# Mutations in an antibody Fv designed against a winged helix-turn-helix protein

The target is a winged helix-turn-helix domain-containing protein from Methanosarcinaceae.

Target sequence: MPENMNMPENMNLKIGEAAGVLYHRLEEGECSLNQVKTHLSANGFDSQMALMSIGWLAREDKISLDKKSNRWYVRLK

Starting Fv, with heavy (HC) and light (LC) chains each numbered sequentially: VH: EVQLVQSGAEVKKPGSSVKVSCKASGGIFRYEKISWVRQAPGQGLEWMGGIILFNDHTNYAQKFQGRVTITADESTSTAYMELSSLRSEDTAVYYCARRPWYIFFKSRPLYSWGQGTLVTVSS VL: NFMLTQPHSVSESPGKTVTISCTRSSGSDDDFYIYWYQQRPGSAPTTVIYRNKYRASGVPDRFSGSIDSSSNSASLTISGLKTEDEADYYCQSTDSSSPNKVFGGGTKLTVL

Predicted structure:
Amino acid sequence: MPENMNMPENMNLKIGEAAGVLYHRLEEGECSLNQVKTHLSANGFDSQMALMSIGWLAREDKISLDKKSNRWYVRLK
Amino acid sequence: EVQLVQSGAEVKKPGSSVKVSCKASGGIFRYEKISWVRQAPGQGLEWMGGIILFNDHTNYAQKFQGRVTITADESTSTAYMELSSLRSEDTAVYYCARRPWYIFFKSRPLYSWGQGTLVTVSS
Amino acid sequence: NFMLTQPHSVSESPGKTVTISCTRSSGSDDDFYIYWYQQRPGSAPTTVIYRNKYRASGVPDRFSGSIDSSSNSASLTISGLKTEDEADYYCQSTDSSSPNKVFGGGTKLTVL
Repeated sequence: MPENMNMPENMNLKIGEAAGVLYHRLEEGECSLNQVKTHLSANGFDSQMALMSIGWLAREDKISLDKKSNRWYVRLK
Repeated sequence: EVQLVQSGAEVKKPGSSVKVSCKASGGIFRYEKISWVRQAPGQGLEWMGGIILFNDHTNYAQKFQGRVTITADESTSTAYMELSSLRSEDTAVYYCARRPWYIFFKSRPLYSWGQGTLVTVSS
Repeated sequence: NFMLTQPHSVSESPGKTVTISCTRSSGSDDDFYIYWYQQRPGSAPTTVIYRNKYRASGVPDRFSGSIDSSSNSASLTISGLKTEDEADYYCQSTDSSSPNKVFGGGTKLTVL
């Protein structure tokens, strides 16, 4: 079961944890948006958290977002 | 910074199990990824599996699926790899290796490897 | 489901440049990420290159990595070769269709 992500004090921690999981996955190769969501779901994070983790890494300038064949892809810089 | 210290060498009989420990010091264990790699005598490196520590998310090489179990204990900062149904071809040096949490990458990431644990399987 | 092929051995004189190749038997991704590890005799491996071209902390800039997607290959290049570079070198890649990490067979570098 996912932890209680409704607690206000824990939200930034949960987004940071999701961003870390995403970062570890991206060290293995680029991901489509669906692959990000699938991987994060397997690690206990819903689709909203998966999107927020992309934003977190983007804010820290850790990733590039590229559109290829009408799909979004995420990769480490 | 982060050091990985593994348990000592073991001699095992075929059909038994071995559990190798990997204690991390320094860094923030909870968020790290720990991988297990082995090396048979005179051979190359072979990946066995890994764990993301904060949620105990594991993945295993298909070759070892069903025989390997990777766990971690956050309170002691220790990861474990257990290999069951041992055969003579499982004789190898077993290494743990880790990648740190991304938030602490103000410079290039510091990768580290344990010193290795020799497991000898003989009758 | 792919293999990584490395030369069994390479040798070169101090001060020269050596290149160790790593060829993937087939590609299952758009691009692939290659890691390079150094293992001196009797020692644990150390990480030299991550994600194709980035040097790990403490690795001299005479070590460099590159990829050639058209030939499905990667290269580790060591310039200004030193006797302490004598070691086994392994490439490693990920199969996107499974959790498996695939290592090359290793290359023994001899510095004569």

All structures and binding effects here are model predictions, and experiments might show something different.

## Round 1: LC Y33N

The starting design serves as the reference, the running best on which each mutation is made. Its LC Y33, in CDR-L1, lies against target E27, E28 and G29, where a helix gives way to a loop.

With asparagine there, computed binding goes down, and the tyrosine stays. The mutant complex cannot be modelled reliably, so its contacts are unknown. A small amide probably cannot cover the surface that the ring does.

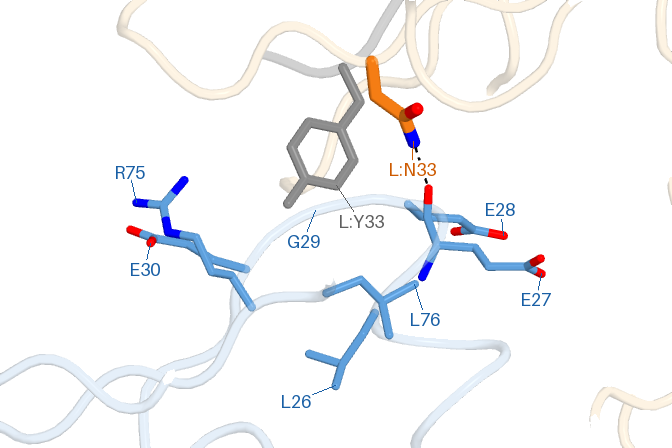
LC Y33N near target E27, E28 and G29, with the old side chain in gray, the new one in orange and target residues in blue. The close-ups each come from a single predicted structure, whose polar contacts are dashed; only those that persist from model to model count as bonds in the text.

## Round 2: HC Y31S

HC Y31, in CDR-H1, rests on target E17 and hydrogen-bonds to it, while its backbone bonds to target H24.

The serine variant is predicted to bind more weakly and is dropped. No dependable structure emerges, but serine may be too short to keep the E17 contact that this reference has.

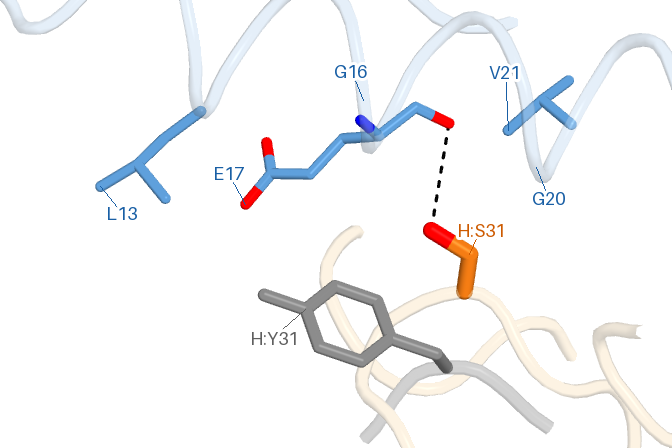
HC Y31S with target G16, E17, G20 and V21.

## Round 3: HC E32D

This mutation shortens an acidic CDR-H1 side chain that only grazes target H24.

The variant comes out ahead in the prediction and becomes the reference. Aspartate also only grazes H24, but its surroundings shift. HC K33 now leans on H24, HC W101 gains target Y23 while leaving E17, and HC Y111 hydrogen-bonds to target E27. The hydrogen bonds from HC Y31 to target E17 and from HC N55 to the target N43 backbone disappear. The benefit seems indirect, perhaps from a better seating of the heavy-chain loops.

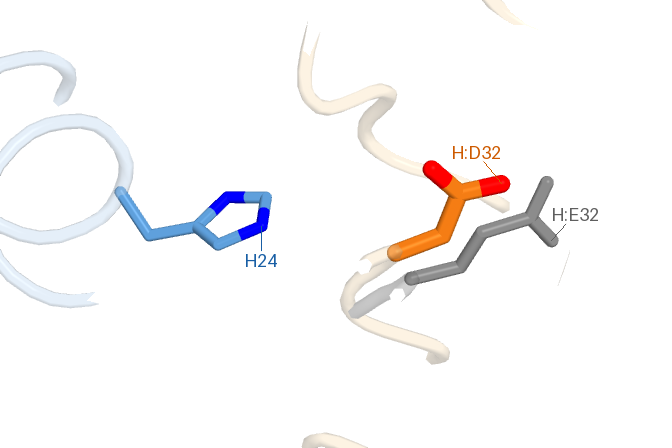
HC E32D beside target H24.

## Round 4: HC K33A

HC K33, in CDR-H1, lies against target H24 and forms a salt bridge with target E28.

Computed binding falls sharply with alanine, so lysine is retained. Alanine still touches H24 but has no charge to pair with E28. LC T94 gains contact with that glutamate, while LC F32 loses it and LC Y33 loses its backbone bond there. The salt bridge likely helps hold both chains on this helix.

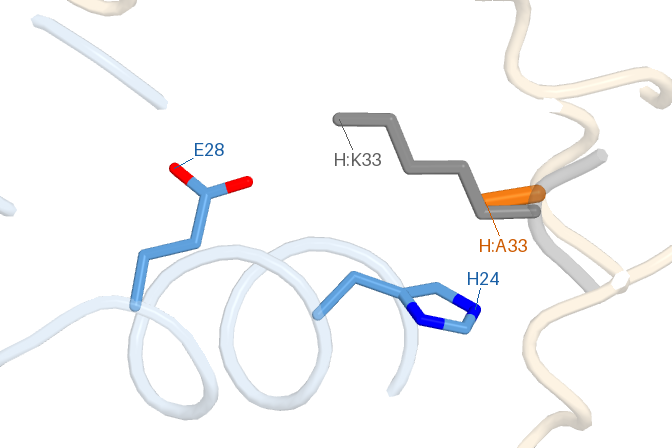
HC K33A with target H24 and E28.

## Round 5: LC D30E + LC D31R + LC K53D

In the reference, LC D31 of CDR-L1 brushes target E28, G29 and E30. Neither LC D30 nor LC K53, in CDR-L2, has a lasting target contact.

Computed binding goes up, and all three mutations are carried forward. LC R31 lies against target E30 and Y73 and makes a backbone-to-backbone hydrogen bond with E30, while the other new residues stay out of contact. Trading a negative charge for a positive one beside an acidic loop is a plausible cause, although its effect is not isolated.

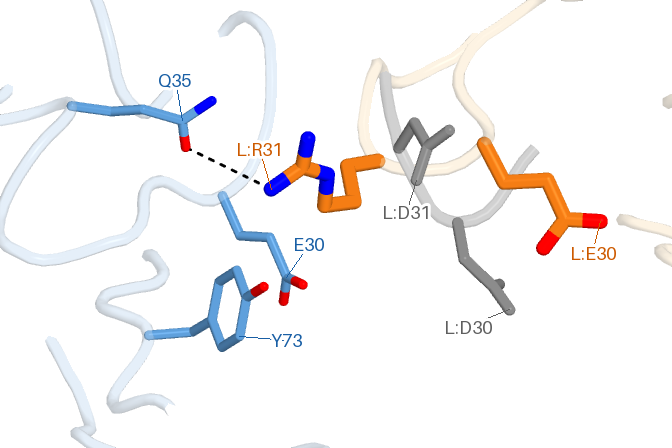
LC D31R and LC D30E with target E30, Q35 and Y73.

## Round 6: HC P100T

HC P100, in CDR-H3, has only marginal contact with target H24 and E27.

Threonine comes out behind in the prediction, and proline is kept. The new residue has no persistent target contact. So small a change explains little, though proline's rigid backbone may help shape the loop.

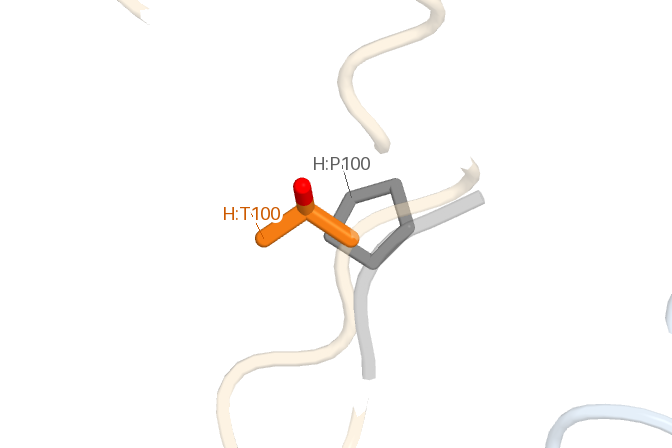
HC P100T, with no target residue near enough to draw.

## Round 7: HC F54I

HC F54, in CDR-H2, sets its ring against target E17, V21 and F45.

The isoleucine variant is predicted to bind much more tightly and takes over as the reference. HC I54 touches target E17 and G20, and HC W101 gains contact with target L57 and E60, including a hydrogen bond to E60. Glycine leaves a shallow spot on a helix, and a compact branched side chain may fit there well enough to let CDR-H3 settle closer.

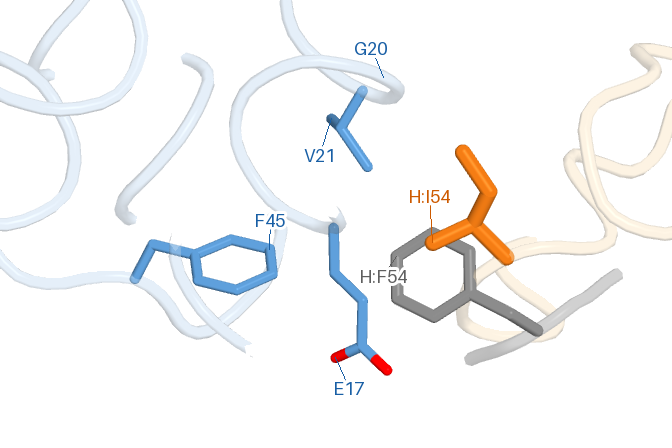
HC F54I with target E17, G20, V21 and F45.

## Round 8: LC Y33D

LC Y33 covers target E27, E28 and G29, and in this reference its backbone hydrogen-bonds to that of E28.

Aspartate sends computed binding steeply down and is not adopted. The model finds no trustworthy arrangement for the complex. Losing the ring while placing a negative charge beside two glutamates is the likely difficulty.

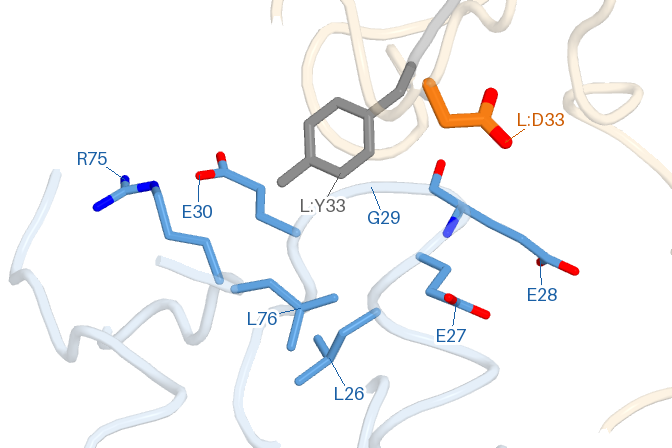
LC Y33D beside target L26 through E30.

## Round 9: HC H57N + LC Y33N + LC P99G

HC H57, in CDR-H2, touches and hydrogen-bonds to target N43. LC Y33 covers target E27 through G29, and LC P99, in CDR-L3, has no stable contact.

The combination finishes far behind in the prediction, leaving the reference unchanged. HC N57 still bonds to N43, and LC N33 bonds to the backbones of E27 and E28 but no longer rests on E27. Farther away, HC W101 loses target E60 and HC I103 loses target W56. The lost packing may outweigh the polar contacts. LC Y33N is unfavorable alone in round 1, but its share here is unknown.

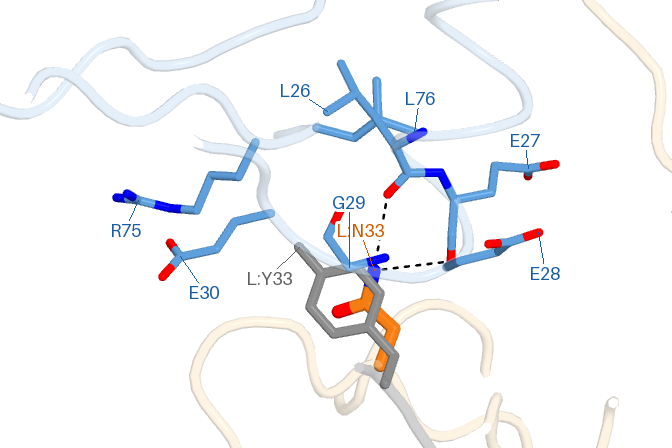
LC Y33N with target E27, E28, G29 and L76.

## Round 10: HC Y31N

In the current reference, HC Y31 engages the target only through a backbone hydrogen bond to H24.

Computed binding is essentially unchanged, and the reference keeps tyrosine. Asparagine preserves the backbone bond, while HC F104 gains target R59 and HC I103 loses target W56. With the E17 contact already gone, the ring probably matters little. Serine in round 2 was tested while that contact still existed.

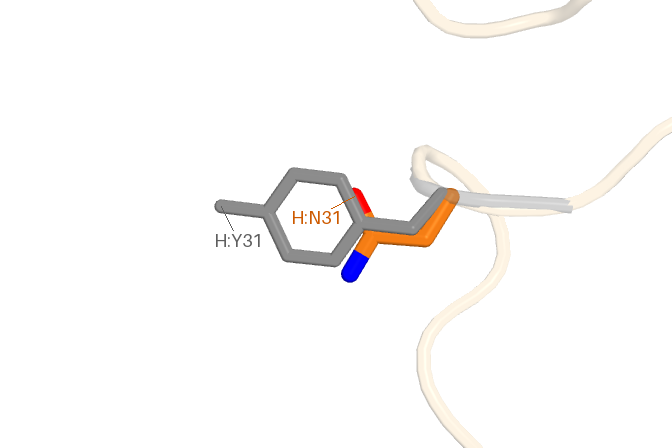
HC Y31N, with no target residue within drawing range.

## Round 11: HC Y111H

HC Y111, in CDR-H3, hydrogen-bonds to target E27.

Histidine comes out about level in the prediction and is not carried forward. It scarcely reaches E27, but HC R99 now lies against that residue and forms a salt bridge with target E28, and HC W101 gains target W56. These contacts may offset the lost bond.

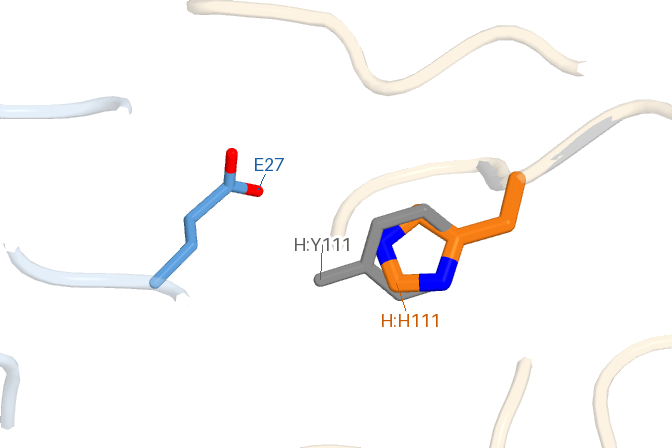
HC Y111H beside target E27.

## Round 12: HC K33E + HC P100N + LC T94Y

HC K33 touches target H24 and pairs with E28. HC P100 skims target Y23, H24 and E27, and LC T94, in CDR-L3, just reaches E28.

This variant is predicted to bind far more weakly and is discarded. HC E33 still touches H24 but puts a like charge beside E28, HC N100 is out of steady contact, and LC Y94 rests on E28. HC W101 also loses target E60. Charge repulsion would agree with round 4, though the three effects cannot be separated.

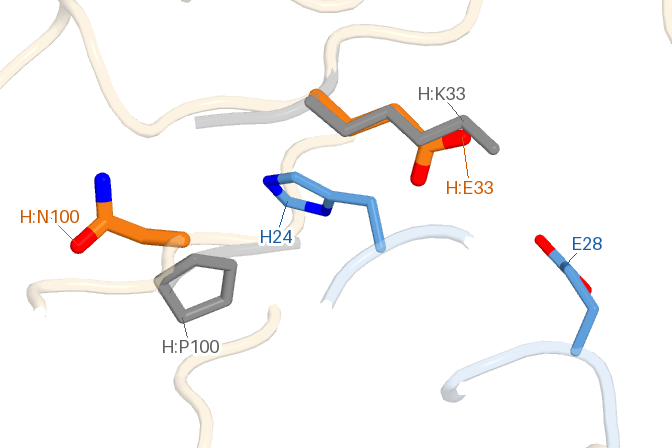
HC K33E and HC P100N with target H24 and E28.

## Round 13: HC F104Y

HC F104, in CDR-H3, sits against target W56 and E60, and its backbone hydrogen-bonds to E60.

Adding the hydroxyl lowers computed binding, so phenylalanine remains. Tyrosine holds no lasting contact, and HC W101 loses target L57 and E60. The longer, more polar side chain may fit poorly here and displace the loop.

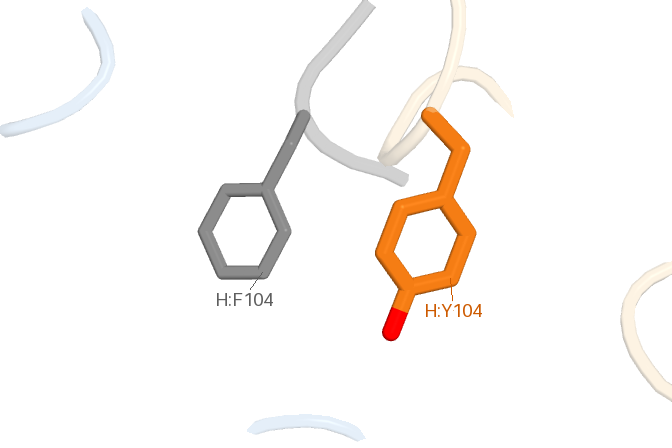
HC F104Y, with the old binder overlaid on the new pose and no target residue close enough to draw.

## Round 14: HC R99Q

HC R99, near the base of CDR-H3, makes only glancing contact with target H24 and E27.

The prediction puts glutamine far behind, and arginine stays. Glutamine grazes the same residues, so direct contacts do not explain the drop. Elsewhere, HC H57 and HC W101 lose their hydrogen bonds to target N43 and E60, respectively, while HC I103 gains target E60 and K62. Arginine may support the loop or supply useful positive charge near the acidic helix end.

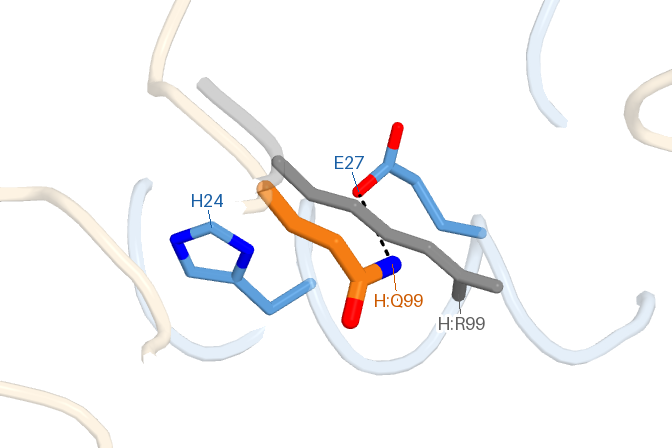
HC R99Q with target H24 and E27.

## Round 15: HC K33R + LC R51S + LC T94I

HC K33 touches target H24 and forms a salt bridge with E28, which LC T94 brushes. LC R51, in CDR-L2, lies along target E27 and L76 and hydrogen-bonds to the K77 backbone.

Computed binding drops greatly, and none of the mutations is kept. Without a reliable model of the complex, the cause is uncertain. Serine lacks the reach of LC R51, and the bulkier residues might crowd E28.

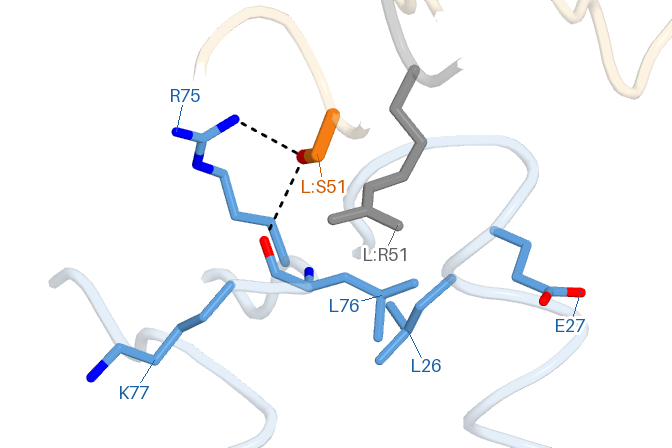
LC R51S with target E27, L76 and K77.

## Round 16: HC N55Y + LC Y54V + LC T94S

HC N55, in CDR-H2, hydrogen-bonds to target N43. LC Y54, in CDR-L2, lightly touches target K77, as LC T94 does target E28.

Much weaker binding is predicted, and the reference stands. The modelled complex is too uncertain to give contacts. A large ring at HC 55 could disrupt the bond to N43, but either light-chain mutation may also contribute.

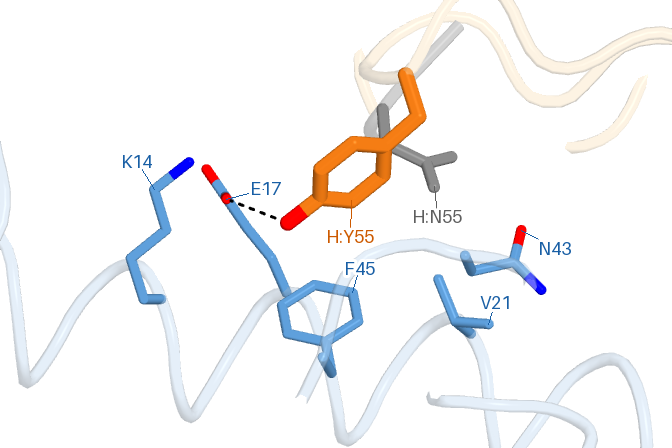
HC N55Y with target E17, V21, N43 and F45.

## Round 17: LC Y33L

Leucine replaces the tyrosine that spans target E27, E28 and G29 and bonds backbone to backbone with E28.

The variant comes out far behind in the prediction and is set aside. Leucine touches E28 and G29 but loses E27 and the backbone bond. LC F32 and LC R51 also lose packing, and LC R31 ends up near the like charge of target R75. Together with asparagine and aspartate, this suggests that the site favors a broad, flat ring and that hydrophobicity alone is insufficient.

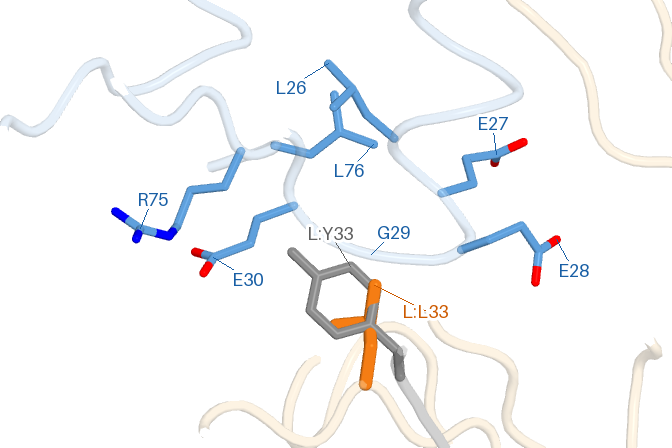
LC Y33L with target E27, E28, G29 and R75.

## The resulting design

Best design overall: VH: EVQLVQSGAEVKKPGSSVKVSCKASGGIFRYDKISWVRQAPGQGLEWMGGIILINDHTNYAQKFQGRVTITADESTSTAYMELSSLRSEDTAVYYCARRPWYIFFKSRPLYSWGQGTLVTVSS VL: NFMLTQPHSVSESPGKTVTISCTRSSGSDERFYIYWYQQRPGSAPTTVIYRNDYRASGVPDRFSGSIDSSSNSASLTISGLKTEDEADYYCQSTDSSSPNKVFGGGTKLTVL

It carries HC E32D + HC F54I + LC D30E + LC D31R + LC K53D. It is predicted to bind much more tightly than the starting Fv, and its interface is modelled with confidence.

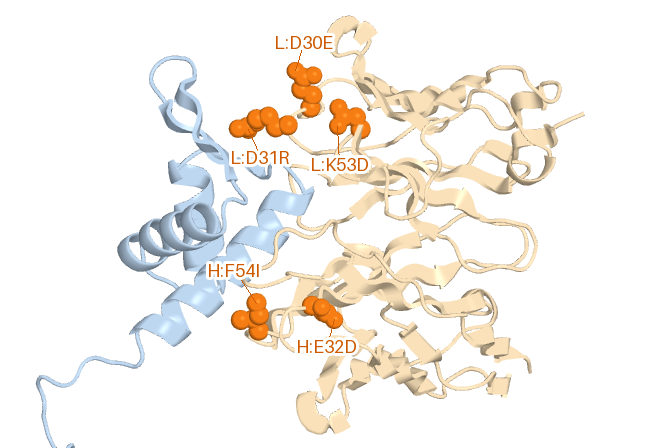
The whole final complex, with the target in pale blue, the binder in pale orange and side chains that differ from the start as orange spheres.

## What the predictions favor

Around target E27 through E30, the predictions favor positive charge and an aromatic cover. HC K33 and LC K101 form salt bridges with E28, LC Y33 spans the helix end, and LC R51 reaches from E27 to target L76 and K77. LC R31 adds contact with E30 and target Q35, although it was tested only in combination. Arginine is also preferred over glutamine at HC 99, despite little direct contact.

Along target E17 and G20, the compact isoleucine at HC 54 is strongly favored over phenylalanine. Nearby, the polar HC N55 and HC H57 hydrogen-bond to target N43, and the shorter acid at HC 32 appears to help indirectly.

Around target W56, L57 and E60, the modelled interface relies on large hydrophobic residues: HC W101, HC I103 and HC F104. Several variants with lower computed binding lose the bond between HC W101 and E60, even when their mutations lie elsewhere.

HC 31 tolerates asparagine and HC 111 tolerates histidine in this design. The predictions argue against removing the positive charge at HC 33 or HC 99, replacing the ring at LC 33, adding a hydroxyl to HC F104, or exchanging HC P100 for threonine.